A glycine, with no side chain to cover the backbone, lies exposed on a helix of the target, a tetratricopeptide repeat protein from Bacillales. Around it are hydrophobic and charged helical residues, and a short loop completes the site. The binder is a 63-residue minibinder. Every structure and binding outcome described here is computed, and none comes from measurement.

Target sequence: MLQRDYLMRMIEQVASAIGQVMGLRRQMRHQEALLVIDELLDSRFRLNGRLIRSLSDEDIVGMMTTNGVMETENIQAIALLLKQESEIYEEMGDGARAYPLQLKALQLFARLAAADAPKVLADSDAEAERLLLKLSDCELPAATKRLVMDWQESRGRYDQAENWLYELLAEGEAGLDEAVAFYRRLLPLPDERLAAGGLPREEVEEGLAQAEAGAWLSSRE

Starting binder: MKKMTPKEFIAEVEREMERSGPDTTIIEILERIFKEFPDAEDAFAEAVFSGDEEFEDVLLRRR

Folding the sequences together gives this model.
Amino acid sequence: MLQRDYLMRMIEQVASAIGQVMGLRRQMRHQEALLVIDELLDSRFRLNGRLIRSLSDEDIVGMMTTNGVMETENIQAIALLLKQESEIYEEMGDGARAYPLQLKALQLFARLAAADAPKVLADSDAEAERLLLKLSDCELPAATKRLVMDWQESRGRYDQAENWLYELLAEGEAGLDEAVAFYRRLLPLPDERLAAGGLPREEVEEGLAQAEAGAWLSSRE
Amino acid sequence: MKKMTPKEFIAEVEREMERSGPDTTIIEILERIFKEFPDAEDAFAEAVFSGDEEFEDVLLRRR
Repeated sequence: MLQRDYLMRMIEQVASAIGQVMGLRRQMRHQEALLVIDELLDSRFRLNGRLIRSLSDEDIVGMMTTNGVMETENIQAIALLLKQESEIYEEMGDGARAYPLQLKALQLFARLAAADAPKVLADSDAEAERLLLKLSDCELPAATKRLVMDWQESRGRYDQAENWLYELLAEGEAGLDEAVAFYRRLLPLPDERLAAGGLPREEVEEGLAQAEAGAWLSSRE
Repeated sequence: MKKMTPKEFIAEVEREMERSGPDTTIIEILERIFKEFPDAEDAFAEAVFSGDEEFEDVLLRRR
């Protein structure tokens, strides 16, 4: 079947690149390892090094979306390769080049996880969680914090999503209308889903009441 | 230094699948094998080049 050949070729190409890179990294041949990744990103995905640095995560997803359908395997492959490239730069001591790649990989995996992408090449939720932990000492851009918030909400982790909302509010990057919208999205959910997500109904109702009352702004300002 | 054969590589893939549980992707499994066995890349390439449909079925088992 066409789908079988497509998946086999994708697995072969990505796995071969990862295996070559790991071998080269063991030998401290970092520049050669970078070339393996760059060549695959360019030849298969048309994403040369300049383009990767200039395109947003949203742009990459758009390029890999056909007729409104995300090509989730392609995006997973890209995110895995960016993660590998970032590890090479870390081993070279080049955190300045590693960080943008880690951030972009996190953004892509979070979008994939929020979209409930099948676990074909990667467990996008697990990969995003590992990258989020790796970047815990870094200040994420506000747009990335919103994406992480949305991802956590999509996975039913309502307490985690609320924590990100509070961080955005504290930084002036979100308004009380966004807090109201968040709690209102949760109100129609069953009690057991809210409790499983760490944010029982009484806390949702209390949070909504505080947001509607303007408590955040009046108490802080 | 022993060279891993394609058959030994395939067996290692199946063993790692068993150890890792059903949610671990094929790429993660292969990455673990490449990390543990430095010559596994060559064995993987030989296994893929052979076009063995049984091995392809193993790789696609995870989706």

At the start, the binder's second helix lies against target Ile11, Ala15 and Met22, its third passes Glu12 and Gly19, and its fourth meets Arg4, Leu7 and Met8. Each trial is compared with the working design, the best found so far.

## Trial 1: positions 27, 59 and 63

With I27Y + L59V + R63Y, predicted affinity falls sharply. Binder Ile27 occupies a hydrophobic patch formed by target Ile11, Val14, Ala15, Leu80 and Leu121, where tyrosine may be too bulky. Valine shortens the side chain facing target Met8, while Arg63 has no stable partner to lose. The variant cannot be placed reliably, so the cause remains uncertain.

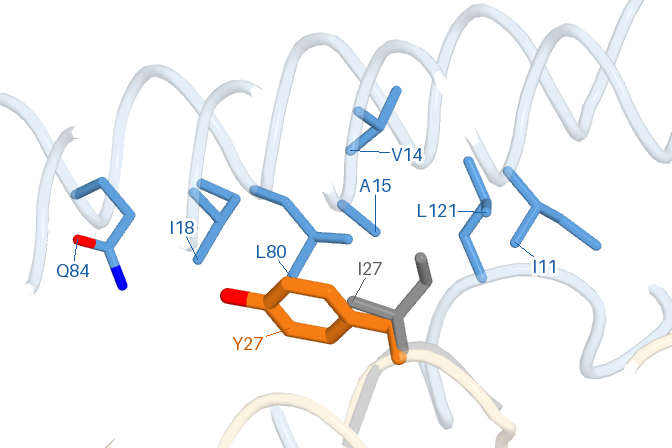
I27Y near target Ile11, Val14, Leu80 and Leu121, with the old side chain gray, the new one orange and target residues blue. Each close-up shows one of several predicted models, with close polar atoms joined by dashes; the text goes by what most predictions agree on, which may be fewer bonds.

## Trial 2: positions 41 and 56

Predicted affinity rises with E41P + E56K, which becomes the working design. Pro41 gives up target Gln20 but stays against Gly19, a surface that plausibly suits its compact ring. Lys56 retains Met8 and loses the salt bridge to Arg4, which binder Glu53 takes over. Binder Arg63 also reaches target Leu7. Neither replacement can be credited separately.

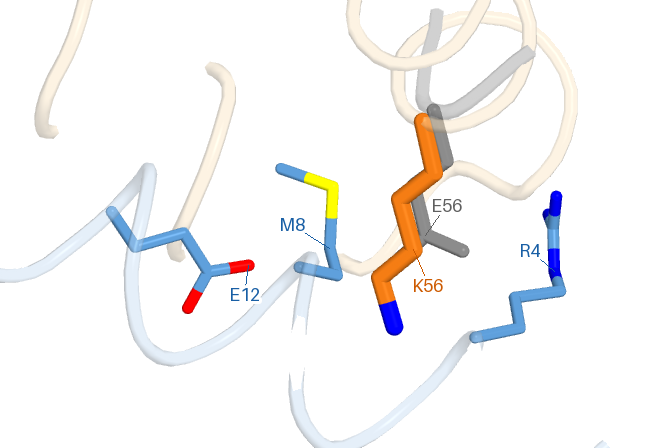
E56K beside target Arg4, Met8 and Glu12.

## Trial 3: positions 56 and 62

K56M + R62L brings a large fall in predicted affinity. Both replacements remove positive charge from the fourth helix, where Lys56 rests on target Met8 and Arg62 only grazes Lys119. No dependable complex emerges, and these modest contacts do not explain the loss.

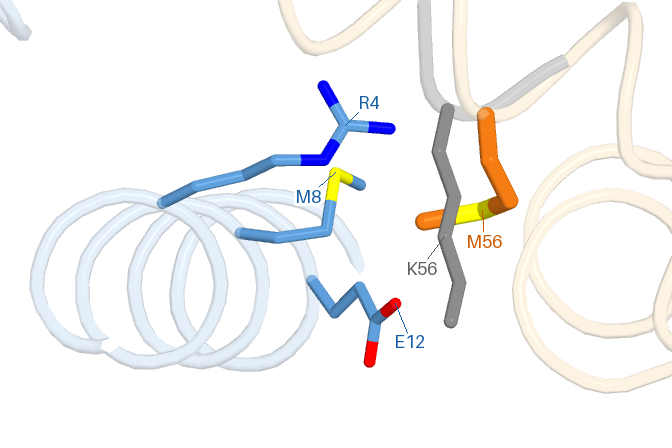
K56M overlaid on the earlier pose, near target Arg4, Met8 and Glu12.

## Trial 4: positions 23, 34 and 60

For D23G + F34L + L60F, predicted affinity falls steeply. Binder Asp23 now only brushes target Lys119, but Phe34 covers Gly19 and Met22, and Leu60 lies against Arg4, Leu7 and Met8. Losing one ring or accommodating another could spoil the fit, although the variant's placement is too uncertain to tell.

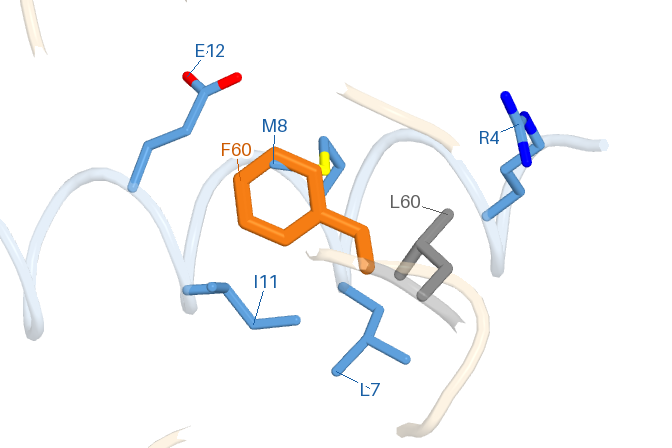
L60F superimposed on the earlier pose, beside target Arg4, Leu7 and Met8.

## Trial 5: positions 26 and 31

I26V + E31P makes predicted affinity fall far below that of the working design. Binder Ile26 touches target Ile11, and Glu31 touches Met22. No reliable binding mode is found. Proline lacks the backbone NH that a helix needs and may distort the second helix, while valine offers less hydrophobic surface.

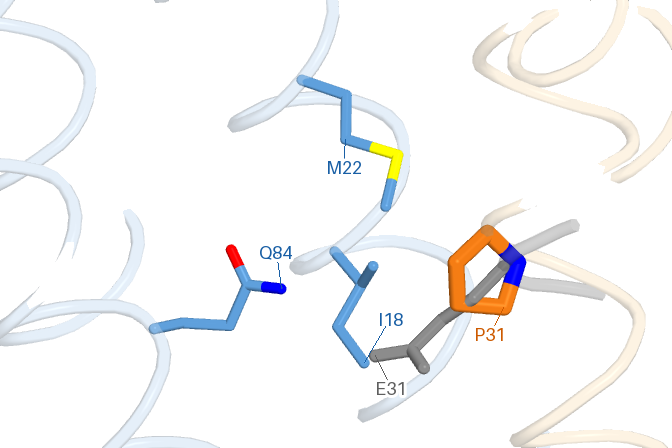
E31P laid onto the earlier pose, near target Ile18, Met22 and Gln84.

## Trial 6: positions 23 and 26

Predicted affinity falls heavily with D23G + I26W. The complex is poorly defined. Tryptophan may be too large for the place Ile26 fills beside target Ile11, but glycine could also loosen the preceding loop, and it removes the marginal contact with Lys119.

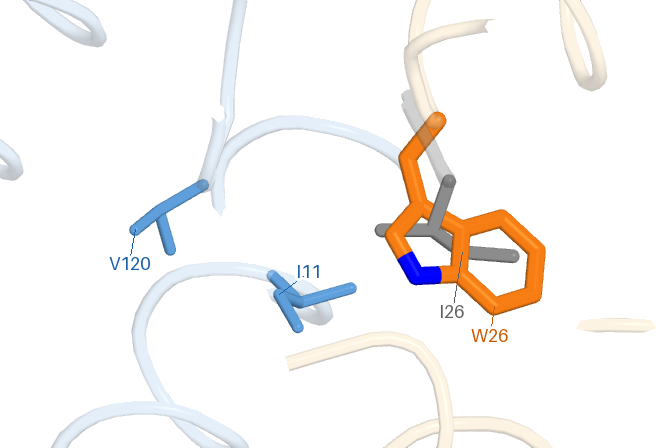
W at position 26 (I26W) overlaid on the earlier pose, by target Ile11 and Val120.

## Trial 7: positions 41, 44 and 53

P41A + F44D + E53R produces a large fall in predicted affinity. The binder shifts, and Ala41 leaves target Gly19 for Arg26 and Gln27. Asp44 keeps none of the phenylalanine's contacts with Glu12, Ala15 and Ser16, and Arg53 cannot pair with Arg4. Losing both ring packing and a salt bridge probably contributes.

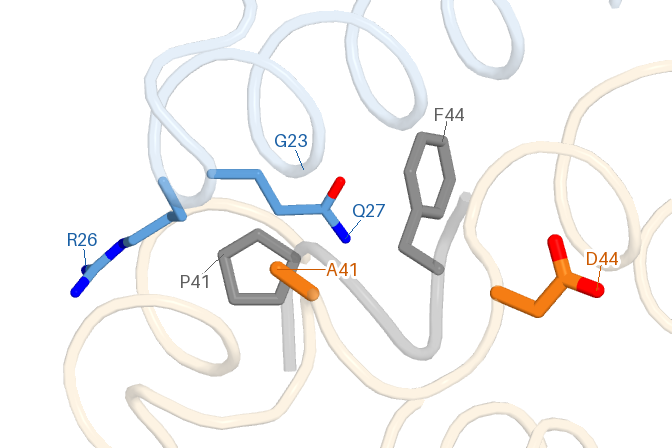
P41A + F44D, with the old binder laid onto the new pose, and target Gly23, Arg26 and Gln27.

## Trial 8: positions 27, 38 and 56

Under I27L + P38E + K56R, predicted affinity falls markedly. Leu27 keeps target Val14, Ala15 and Leu121 but loses Ile11 and Leu80, suggesting that shape matters as well as hydrophobicity. Glu38 scarcely reaches Arg26, on which the proline rests. Arg56 keeps Met8 and pairs with target Asp5, but the bridge from binder Glu53 to Arg4 disappears.

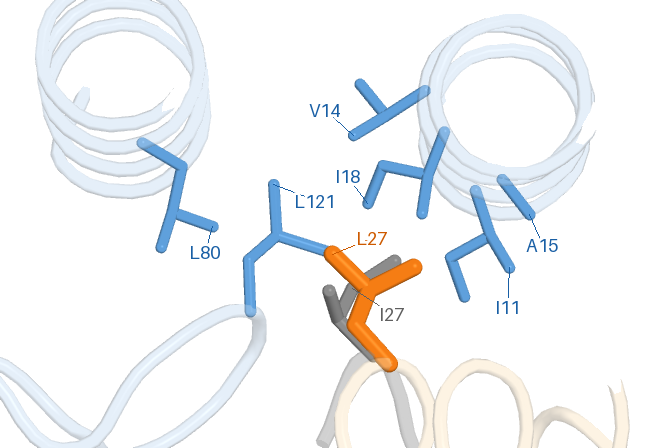
I27L among target Ile11, Val14, Ala15, Leu80 and Leu121.

## Trial 9: positions 25, 27 and 35

A steep fall in predicted affinity follows T25I + I27N + K35F. Isoleucine lacks the hydroxyl of binder Thr25, which hydrogen-bonds to the backbone of target Leu121. Asparagine brings a polar amide to the hydrophobic patch, a likely liability, and phenylalanine replaces a lysine lying on Met22. The new contacts cannot be modelled with confidence.

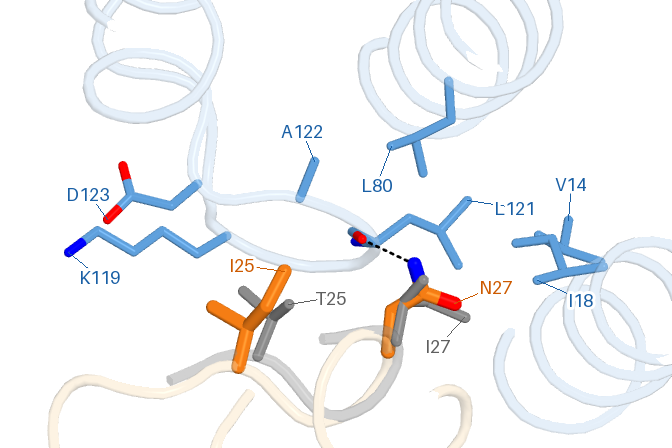
I27N + T25I near target Val14, Leu80, Leu121 and Ala122.

## Trial 10: positions 25, 59 and 63

With T25P + L59I + R63L, predicted affinity rises, and all three are carried forward. Pro25 loses target Lys119 and the hydrogen bond to Leu121, but lies along Leu121, Ala122 and Asp123. Ile59 adds Ile11 to its contact with Met8, and Leu63 extends from Leu7 to Ile11 and Val120. Binder Phe55 also meets Met8. Broader hydrophobic coverage is a plausible explanation for the joint gain.

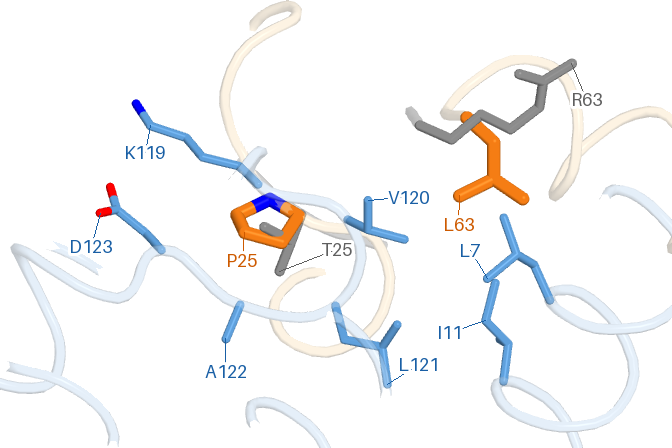
T25P + R63L with target Leu7, Ile11, Val120, Leu121 and Ala122.

## Trial 11: positions 34, 44 and 56

Predicted affinity falls greatly for F34E + F44M + K56R. Glu34 forms a salt bridge with target Arg26 but abandons Gly19 and Met22. Met44 keeps Ala15 and Ser16 and loses Glu12, with which Arg56 now pairs. The binder shifts, breaking the hydrogen bond from its Glu31 to target Gln84. The new charge pairs apparently cannot compensate for the lost packing.

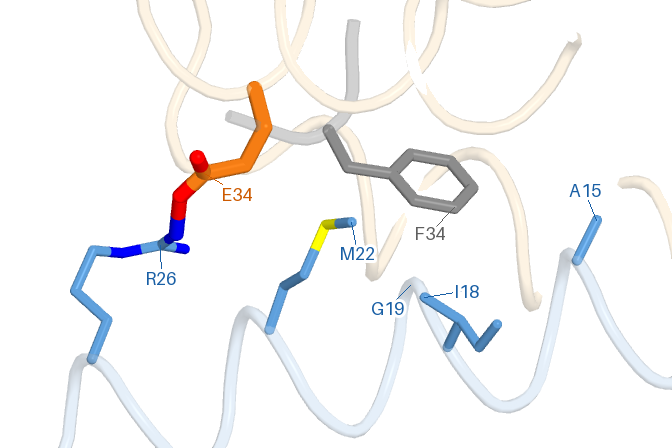
F34E beside target Gly19, Met22 and Arg26.

## Trial 12: positions 23, 34 and 56

D23E + F34E + K56Q leads to a large fall in predicted affinity. Glutamate lengthens a residue at the fringe of target Lys119, and glutamine removes the charge beside Met8. No trustworthy arrangement results. Removal of the binder's ring from Gly19 and Met22 is again a suspect, though it is not isolated.

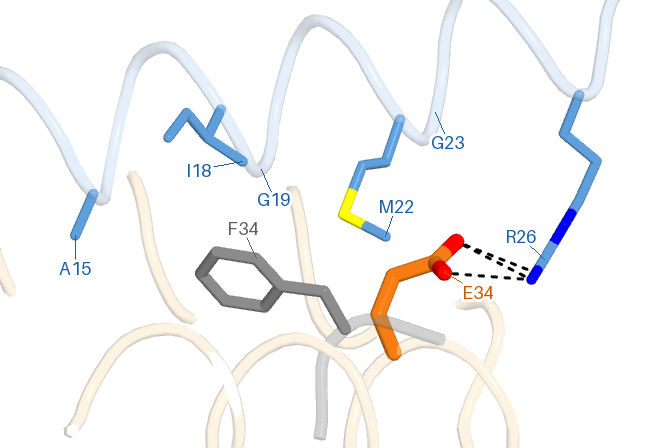
F34E near target Ala15, Gly19, Met22 and Arg26.

## Trial 13: positions 35, 55 and 60

K35A + F55L + L60E gives a rise in predicted affinity and becomes the working design. Lys35 by now only skims target Met22 and Arg26, and Ala35 hydrogen-bonds to Arg26 through its backbone. Leu55 loses Met8, while Glu60 retains both Arg4 and Met8. Negative charge near Arg4 may help, but no salt bridge appears, and the contacts leave the gain largely unexplained.

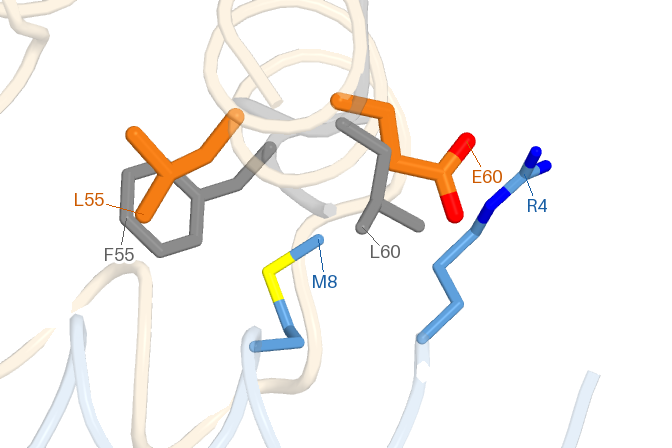
L60E + F55L beside target Arg4 and Met8.

## Trial 14: positions 24, 37 and 61

Predicted affinity holds about level with T24V + F37H + R61Q, and the working design stays. Binder positions 24 and 61 have no lasting target contact before or after. His37 loses only the phenylalanine's faint touch on target Arg26, which appears dispensable.

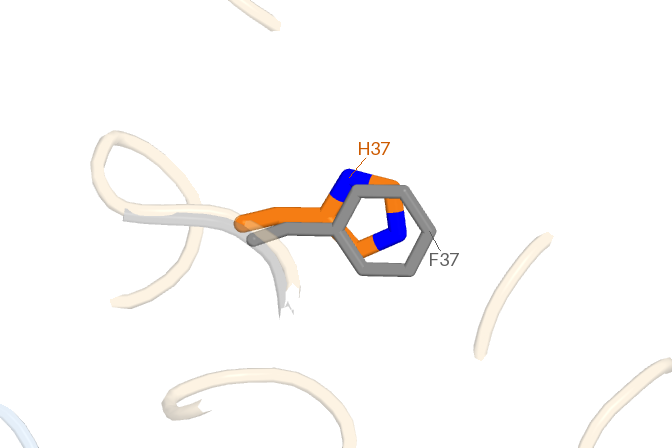
F37H, with no target residue close enough to draw.

## Trial 15: positions 10 and 61

I10V + R61Q leaves predicted affinity essentially unchanged and is not retained. Neither position, in the binder's first and fourth helices respectively, engages the target with either side chain, which probably accounts for the tolerance.

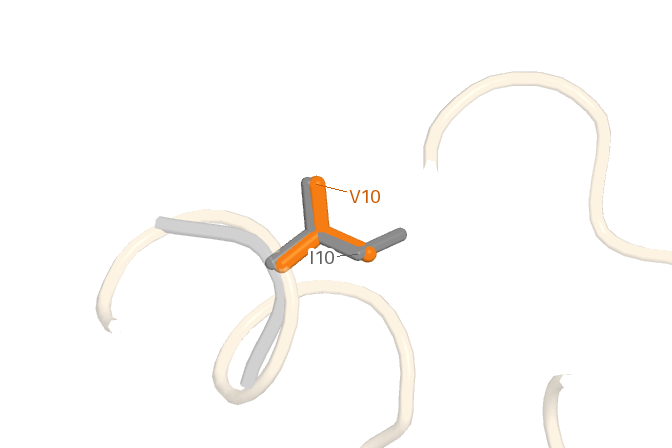
I10V, with no target residue near enough to be shown.

## Trial 16: positions 34 and 37

With F34I + F37Y, predicted affinity falls substantially. Ile34 touches target Ala15 and Gly19 but loses Met22 and the backbone hydrogen bond to Arg26, and Tyr37 has no stable partner. Binder Glu31 also releases Gln84, and Pro41 leaves Gly19. Since position 37 tolerated histidine, losing the ring at 34 is the likelier cause.

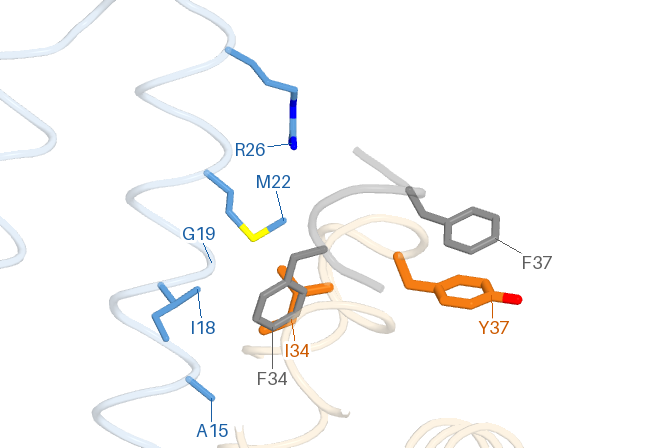
F34I + F37Y near target Ala15, Gly19, Met22 and Arg26.

## What the target asks of a binder

The best design is that of trial 13, which accumulates T25P + K35A + E41P + F55L + E56K + L59I + L60E + R63L. Its interface is modelled confidently, and its predicted affinity is far above that of the start.

Final binder: MKKMTPKEFIAEVEREMERSGPDTPIIEILERIFAEFPDAPDAFAEAVFSGDEELKDVIERRL

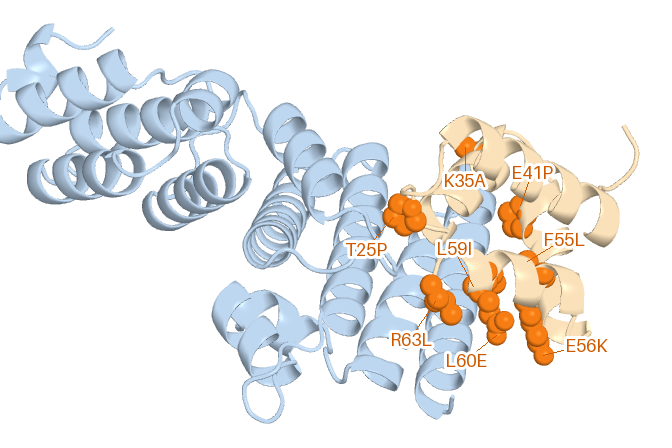
The final complex, with the target pale blue, the binder pale orange and side chains that differ from the start as orange spheres.

Because replacements always came in groups, the preferences at single positions are inferences. The predictions favor aliphatic coverage of target Ile11 by binder Ile26, Ile27, Ile59 and Leu63, with Ile27 also reaching Val14, Leu80 and Leu121. They favor aromatic rings at binder position 34, over Gly19 and Met22, and at 44, over Ala15 and Ser16. Compact prolines suit positions 25, 38 and 41, against the target's loop, Arg26 and Gly19 respectively. Glutamates fit the polar margins, with binder Glu31 at Gln84, Glu28 at Arg130 and Glu60 beside Arg4.

The predictions argue against resizing or reshaping the isoleucines at 26 and 27, putting a polar group at 27, introducing proline midway along the second helix, or trading either ring's packing for charge. Every variant that replaces Phe34 or Lys56 fares much worse, although the contacts give no clear reason for the lysine.